User: The target is the Tat pathway signal sequence domain protein.

Target sequence: MRRAAAFLALFTATSPAFAQDAGPLTVELNAAVEGSDGCTLSFLITNGGEADIGKAVFETVLFDTEGQVERLTLFDFGELPAGRPRVRQFTLSDTTCSGLSRLLVNGVTTCEAPIEGACTEGLRLTSRTDIEIIG

Starting minibinder: EIRYMIYLAGYRPGDPFRPDEVFLLRNGVAVPLSEMTDEDLEYLAEHGPPPAREFYRRLLEERRRAR

Predicted structure:
């Protein structure tokens, strides 16, 4: 008659907490490429929500390198299916990429989705380029 | 899917809307006002800059009545 010492000291291993993308929409300015027709911007858009977005139109303000408003531009990102990243490209005519410093997301003019706030709630903006994206 | 981009040259916040400052690109090709289709005008009336939408809606209605 000796010892059932069940050591049930389960050290919960400290797993690094992984933040799952539960947020609705991530807009990444992935590339800005000079071309003969102007500056081509490539956006990588990830709809992290549960509902498809049928159309997302963003109102943006582009700033030059002196910090002045260069133009207001509406980008139609089109359909953004839930959980599927999309790449959308736009060429800004008569504009150099090096002449732009920032892109301000001023608002969303259209968000066709069955859930209110699908394009705006938890919106994440990031850039891999020298052009900042803010909002 | 038609990909639109719309921009306003020389825009400042609070400026009154001026139709000649709006540029529509349809699939990367500039579309002057005289060449806009009913679909282009419908797009601008629904999805264009908010202060401009009334202008394009009225223009579309006028063109439909004239046909």
């Amino acid at each position: 008659m000796r010892r059932a010492a069940a050591f049930l000291a389960l050290f919960t291993a400290t797993s690094p907490a992984f933040a799952q993308d539960a947020g609705p929409l991530t807009v990444e300015l992935n590339a800005a490429v000079e071309g003969s027709d102007g500056c081509t911007l490539s956006f990588l858009i990830t709809n992290g929500g549960e509902a498809d977005i049928g159309k997302a139109v963003f109102e943006t303000v582009l700033f030059d390198t002196e910090g002045q408003v260069e133009r207001l531009t509406l980008f139609d990102f089109g359909e953004l299916p839930a959980g599927r990243p999309r790449v959308r490209q736009f060429t800004l005519s008569d504009t150099t990429c090096s002449g732009l410093s920032r892109l301000l997301v001023n608002g969303v003019t259209t968000c066709e989705a069955p859930i209110e706030g699908a394009c705006t709630e938890g919106l994440r903006l990031t850039s891999r380029t020298d052009i900042e994206i803010i909002g | 899917e038609i990909r639109y981009m719309i921009y306003l040259a020389g825009y400042r916040p609070g400026d009154p809307f001026r139709p000649d400052e709006v540029f529509l690109l349809r699939n990367g090709v500039a579309v002057p006002l005289s060449e806009m289709t009913d679909e282009d005008l419908e797009y601008l009336a629904e999805h264009g800059p908010p202060p401009a939408r009334e202008f394009y809606r009225r223009l579309l209605e006028e063109r439909r009545r004239a046909r």

Expert: All structures and binding effects here come from computation, not experiment.

User: What does H47A do to the binder?

Expert: It is predicted to diminish binding. H47, on the first helix, rests against target K55 and T110 and hydrogen-bonds to T110. Alanine is probably too short for either role, and no reliable complex emerges.

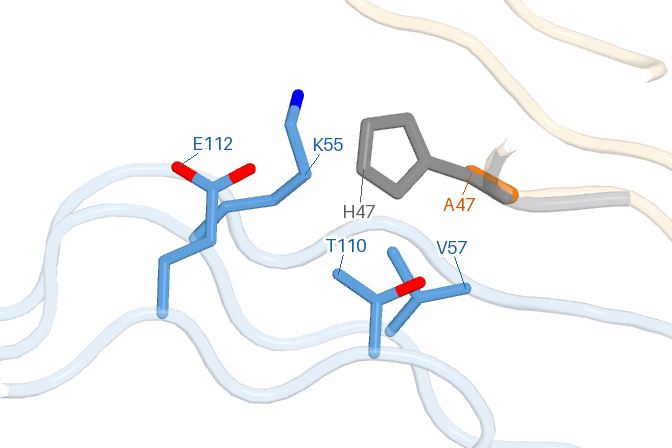
H47A near K55 and T110, with the old side chain gray, the new one orange and target residues blue. Only one of the repeated predictions is pictured each time, with dashes for its possible hydrogen bonds; the description keeps to bonds found in a majority of the models.

User: And I6V+L8W+L25Y?

Expert: Predicted binding is improved, making this the best design so far. On the binder's first strand, positions 6 and 8 keep their backbone hydrogen bonds to target L74 and L72. Valine gives up packing on L74, while tryptophan offers L72 a broader hydrophobic face. Y25 only grazes target S93, and binder Y4 gains a backbone bond to target D76. No single replacement can be credited.

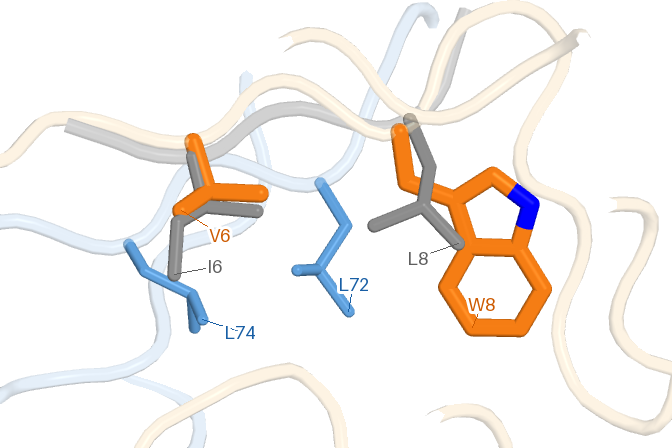
I6V+L8W beside target L72 and L74.

User: What about E1K+R3V+Y4N on top of that?

Expert: This variant ranks far lower, with no dependable pose. Binder E1 had formed a salt bridge with target R88, and R3 had packed against it. Reversing the first charge and shortening the second side chain may loosen this end, though Y4N could also contribute.

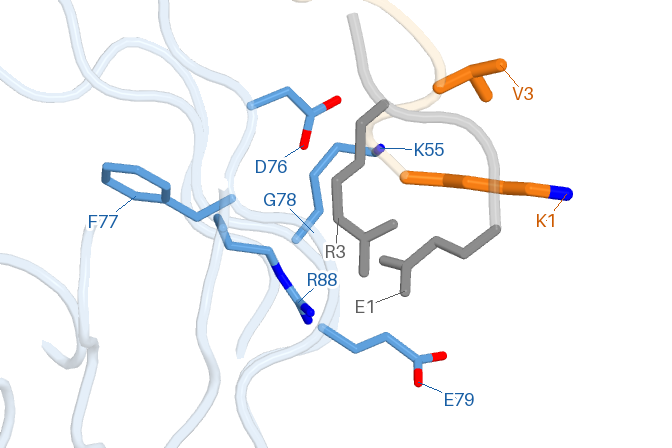
E1K+R3V laid onto the earlier pose, near target E79 and R88.

User: Y4F alone?

Expert: The predicted effect is strongly negative, and the binder has no convincing placement. Y4 bonds to target D76 through its backbone, so the contacts do not explain why removing the hydroxyl matters.

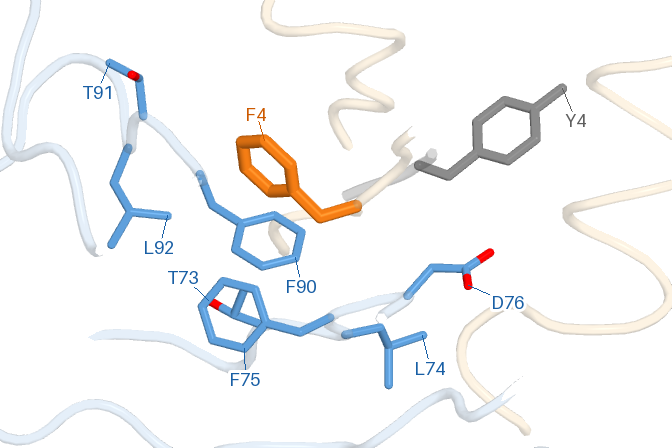
Y4F near target F75, D76 and F90.

User: How does Y7T fare?

Expert: It is predicted to boost binding greatly and becomes the best design so far. Tyrosine lay against target R71 and T73, whereas threonine touches just T73. A compact, beta-branched residue favors strand geometry and may let the paired strands fit more comfortably.

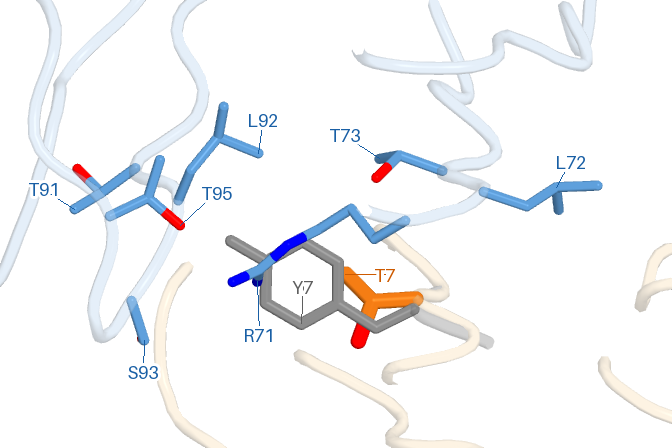
Y7T beside target R71 and T73.

User: Then V6F+Y11F+R12E?

Expert: These are expected to reduce affinity sharply, leaving no reliable pose. In the loop after the binder's first strand, Y11 had nestled against target V69, R71 and L72, and R12 had hydrogen-bonded to the V69 backbone. Disturbing that loop or crowding position 6 could be responsible.

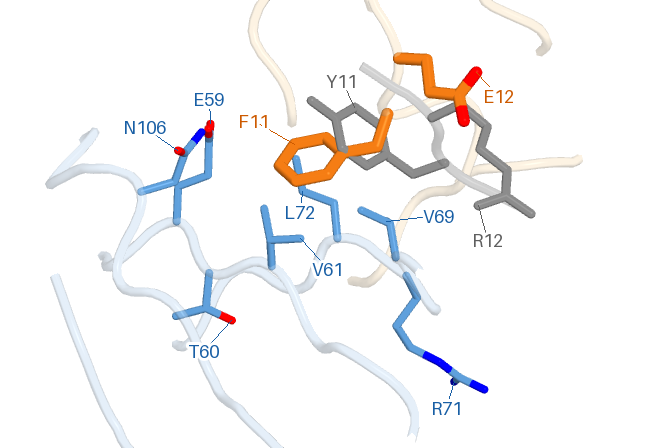
Y11F+R12E laid onto the earlier pose, near target V69, R71 and L72.

User: What happens with V6I+W8L+E21G?

Expert: The variant ranks lower. Restoring the original strand residues recovers packing on target L74, but binder Y11 loses V69 and R71, and R12 loses its bond to V69. Valine and tryptophan may position that loop better, although glycine at 21, away from the interface, could matter too.

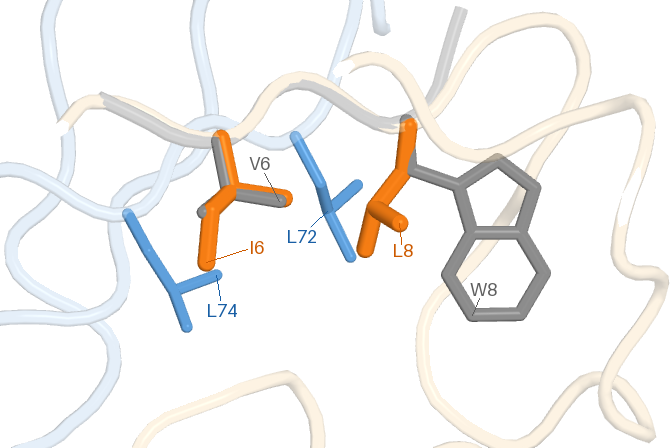
V6I+W8L beside target L72 and L74.

User: Y4I+Y25T+R53E?

Expert: Predicted binding is greatly reduced. I4 retains the backbone bond to target D76, and positions 25 and 53 lose only glancing contacts. Elsewhere, binder W8 comes off target L72 and H47 off K55, suggesting a less snug fit overall.

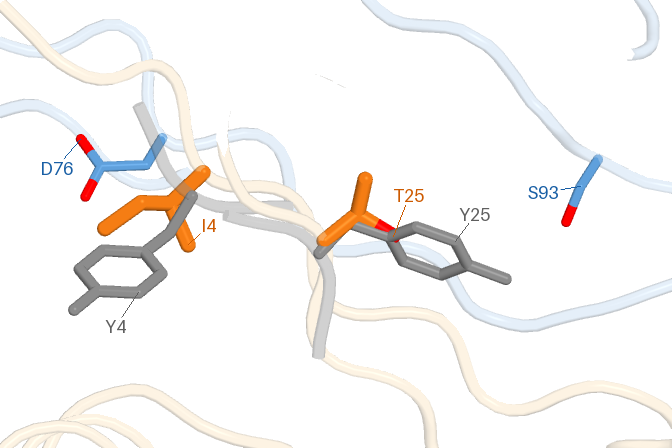
Y4I+Y25T with target D76 and S93.

User: What about H47Y+P50K+R53H?

Expert: The predicted effect is positive, so this is now the best design so far. Y47 preserves the packing on target K55 and T110, and hydrogen-bonds to E112 instead of T110. K50 and H53 make no lasting target contact, and binder Y4 loses its bond to D76. Tyrosine's longer reach is a plausible cause, but it is not isolated.

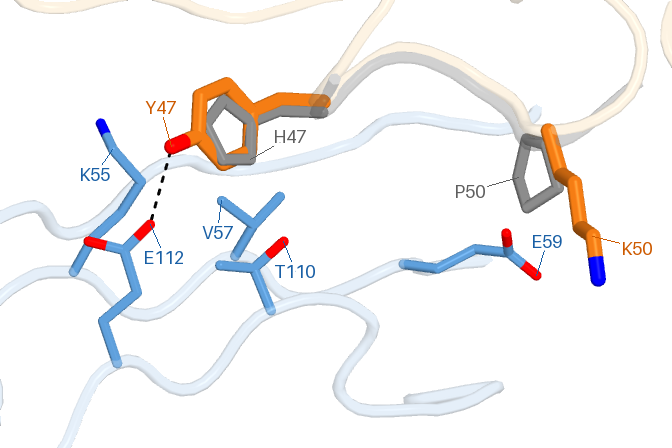
H47Y+P50K near target K55, E59, T110 and E112.

User: And G48H?

Expert: It ranks much lower. Both residues merely brush target L74, so the contacts say little. Glycine may permit a turn after the binder's first helix that histidine strains.

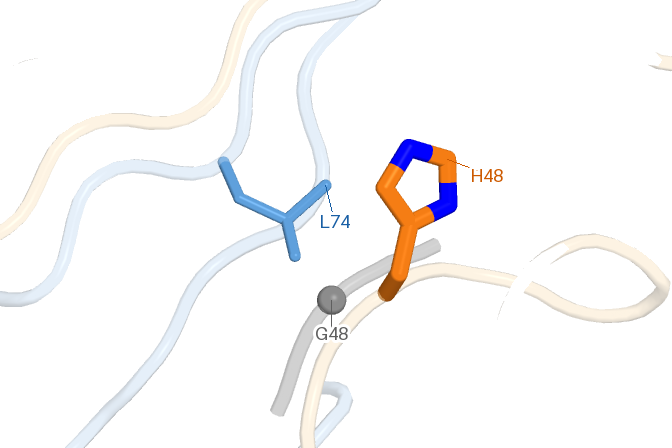
G48H near target L74.

User: What does Y47E do?

Expert: It is predicted to diminish binding substantially. Glutamate forms a salt bridge with target K55, but sacrifices the ring's packing and puts a negative charge near E112, tyrosine's hydrogen-bond partner. The new attraction apparently cannot cover those costs.

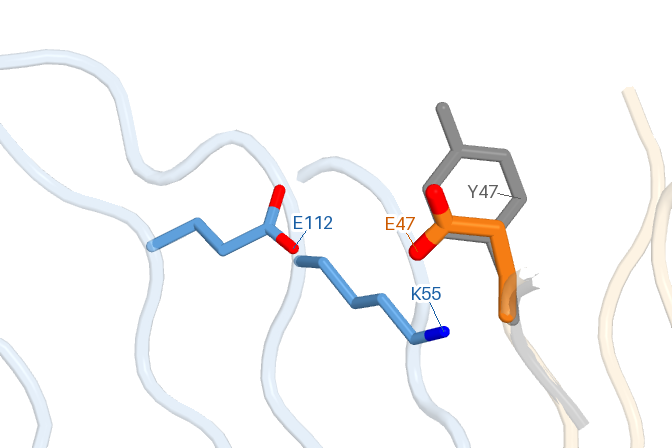
Y47E near target K55 and E112, with the old binder laid onto the new pose.

User: R3T+Y11Q+Y25E?

Expert: The predicted effect is strongly negative. T3 still touches target F90, but loses arginine's packing on R88 and its bond to the F77 backbone. Q11 scarcely reaches L72, where tyrosine also covered V69 and R71. These losses at both ends of the strand likely outweigh gains such as E25's bond to the target T91 backbone.

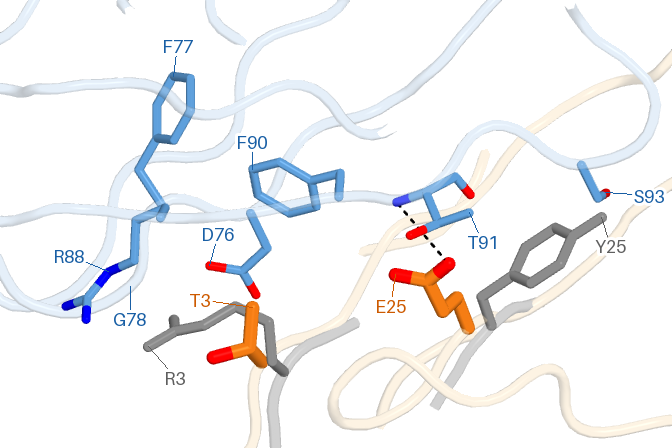
R3T+Y25E near target F77, R88, F90 and T91.

User: How about Y4Q+M5L+Y25W?

Expert: This variant ranks far lower. L5 sits against the same target residues as methionine, T73, F75, F90 and L92, while Q4 hardly touches the target and W25 gains packing on S93. Binder Y43 loses its packing on target D76, but the contacts leave so large a drop unexplained.

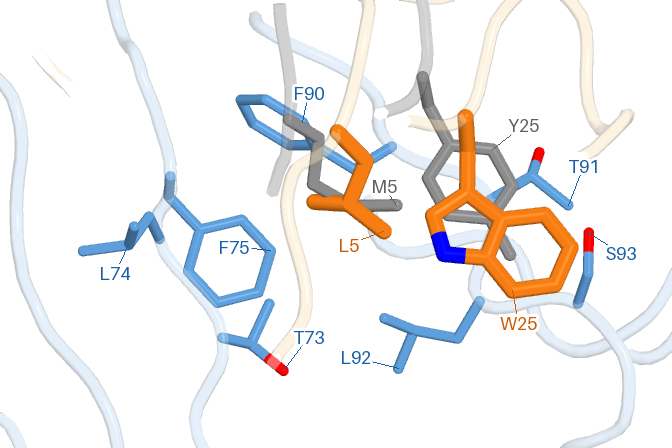
M5L+Y25W near target F75, F90, L92 and S93.

User: M5W+T7I+Y47K?

Expert: Predicted binding is severely reduced, with no trustworthy pose. Tryptophan may overfill methionine's hydrophobic site, isoleucine removes a hydroxyl beside target R71, and lysine brings positive charge toward target K55. Any of these could contribute.

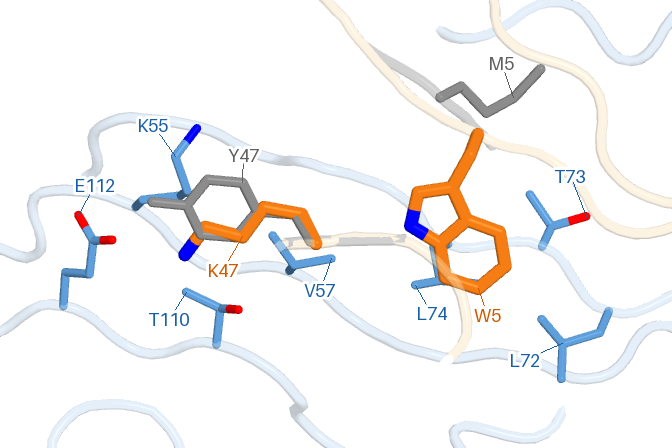
M5W+Y47K laid onto the earlier pose, near target K55, T73 and E112.

User: What about E1M+R3E+Y47T?

Expert: They are expected to reduce affinity markedly. Binder positions 1 and 3 both disengage from the target. T47 hydrogen-bonds to target K55 and touches V57, but no longer reaches T110 or E112. Glutamate's failure to engage target R88 suggests that arginine's packing and hydrogen bond matter more than charge matching.

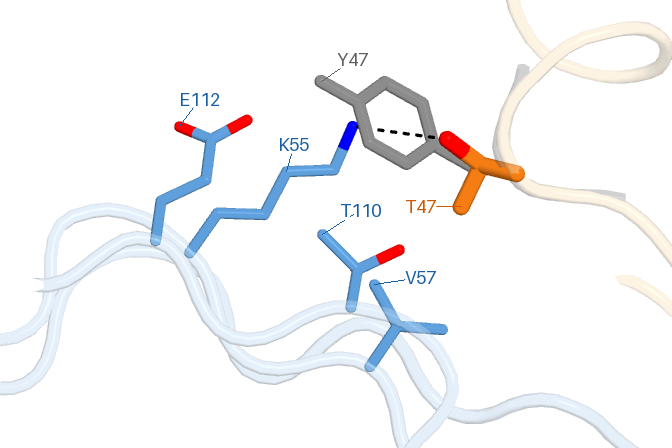
Y47T among target K55, V57, T110 and E112.

User: And R3K+T7S+G10D?

Expert: The variant ranks much lower. Lysine keeps the charge but none of arginine's contacts, perhaps because it lacks the flat guanidinium group. S7 still touches target R71 and adds a hydrogen bond to T73. D10 only skims target V69 and E70, while neighboring binder Y11 slips off R71.

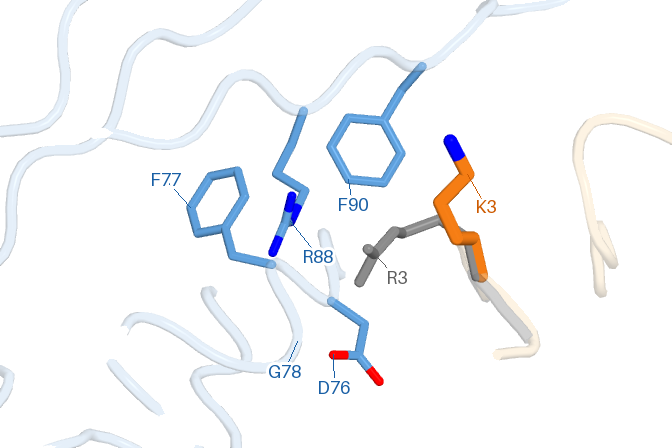
R3K near target F77, R88 and F90.

User: A9Q+Y43M+Y47F?

Expert: Predicted binding is reduced. Q9 gains packing on target R71, but M43 loses tyrosine's hydrogen bond and packing with D76. F47 keeps T110 while losing K55 and E112. This is consistent with tyrosine hydroxyls suiting both acidic partners, though binder W8 also leaves target L72.

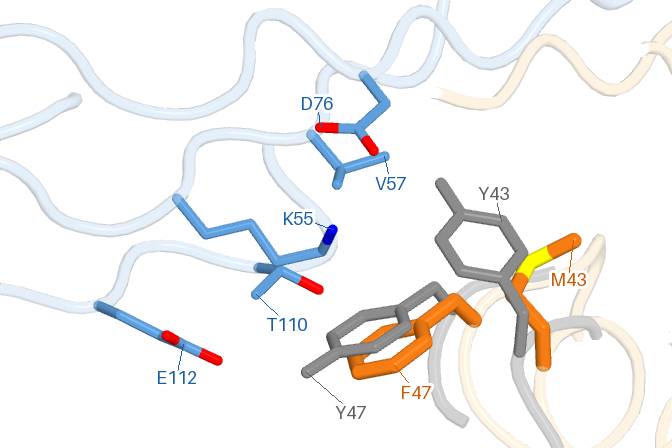
Y43M+Y47F near target K55, D76, T110 and E112.

User: Which design is best overall, and what does this target want?

Expert: The best carries I6V+Y7T+L8W+L25Y+H47Y+P50K+R53H. It ranks far higher than the start, with a confidently predicted interface.

Final sequence: EIRYMVTWAGYRPGDPFRPDEVFLYRNGVAVPLSEMTDEDLEYLAEYGPKPAHEFYRRLLEERRRAR

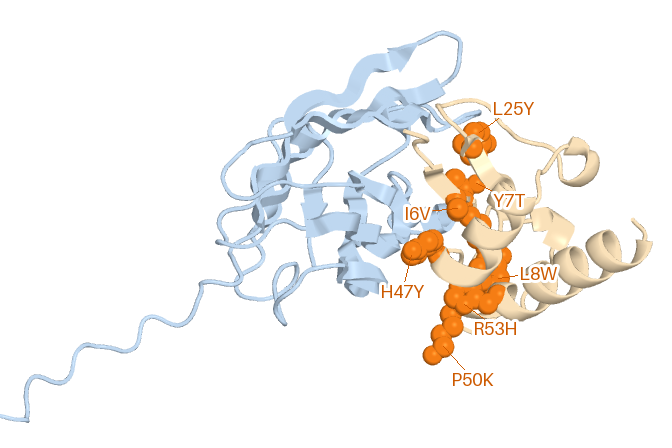
The final complex, with the target pale blue, the binder pale orange and changed side chains as orange spheres.

The predictions favor a binder strand paired with the target's through backbone bonds from V6 to L74 and W8 to L72. Along it, they favor flexible, hydrophobic M5 against target T73, F75, F90 and L92, and compact threonine at 7, the clearest single gain. At its ends, binder R3 engages target F77, R88 and F90, and aromatic Y11 covers V69, R71 and L72. On the helix, they favor tyrosines that both pack and hydrogen-bond: Y43 with target D76, and Y47 with K55, T110 and E112.

Single replacements argue against alanine or glutamate at binder position 47, histidine in place of G48, and phenylalanine in place of Y4. Most other preferences come from combined replacements and are less certain.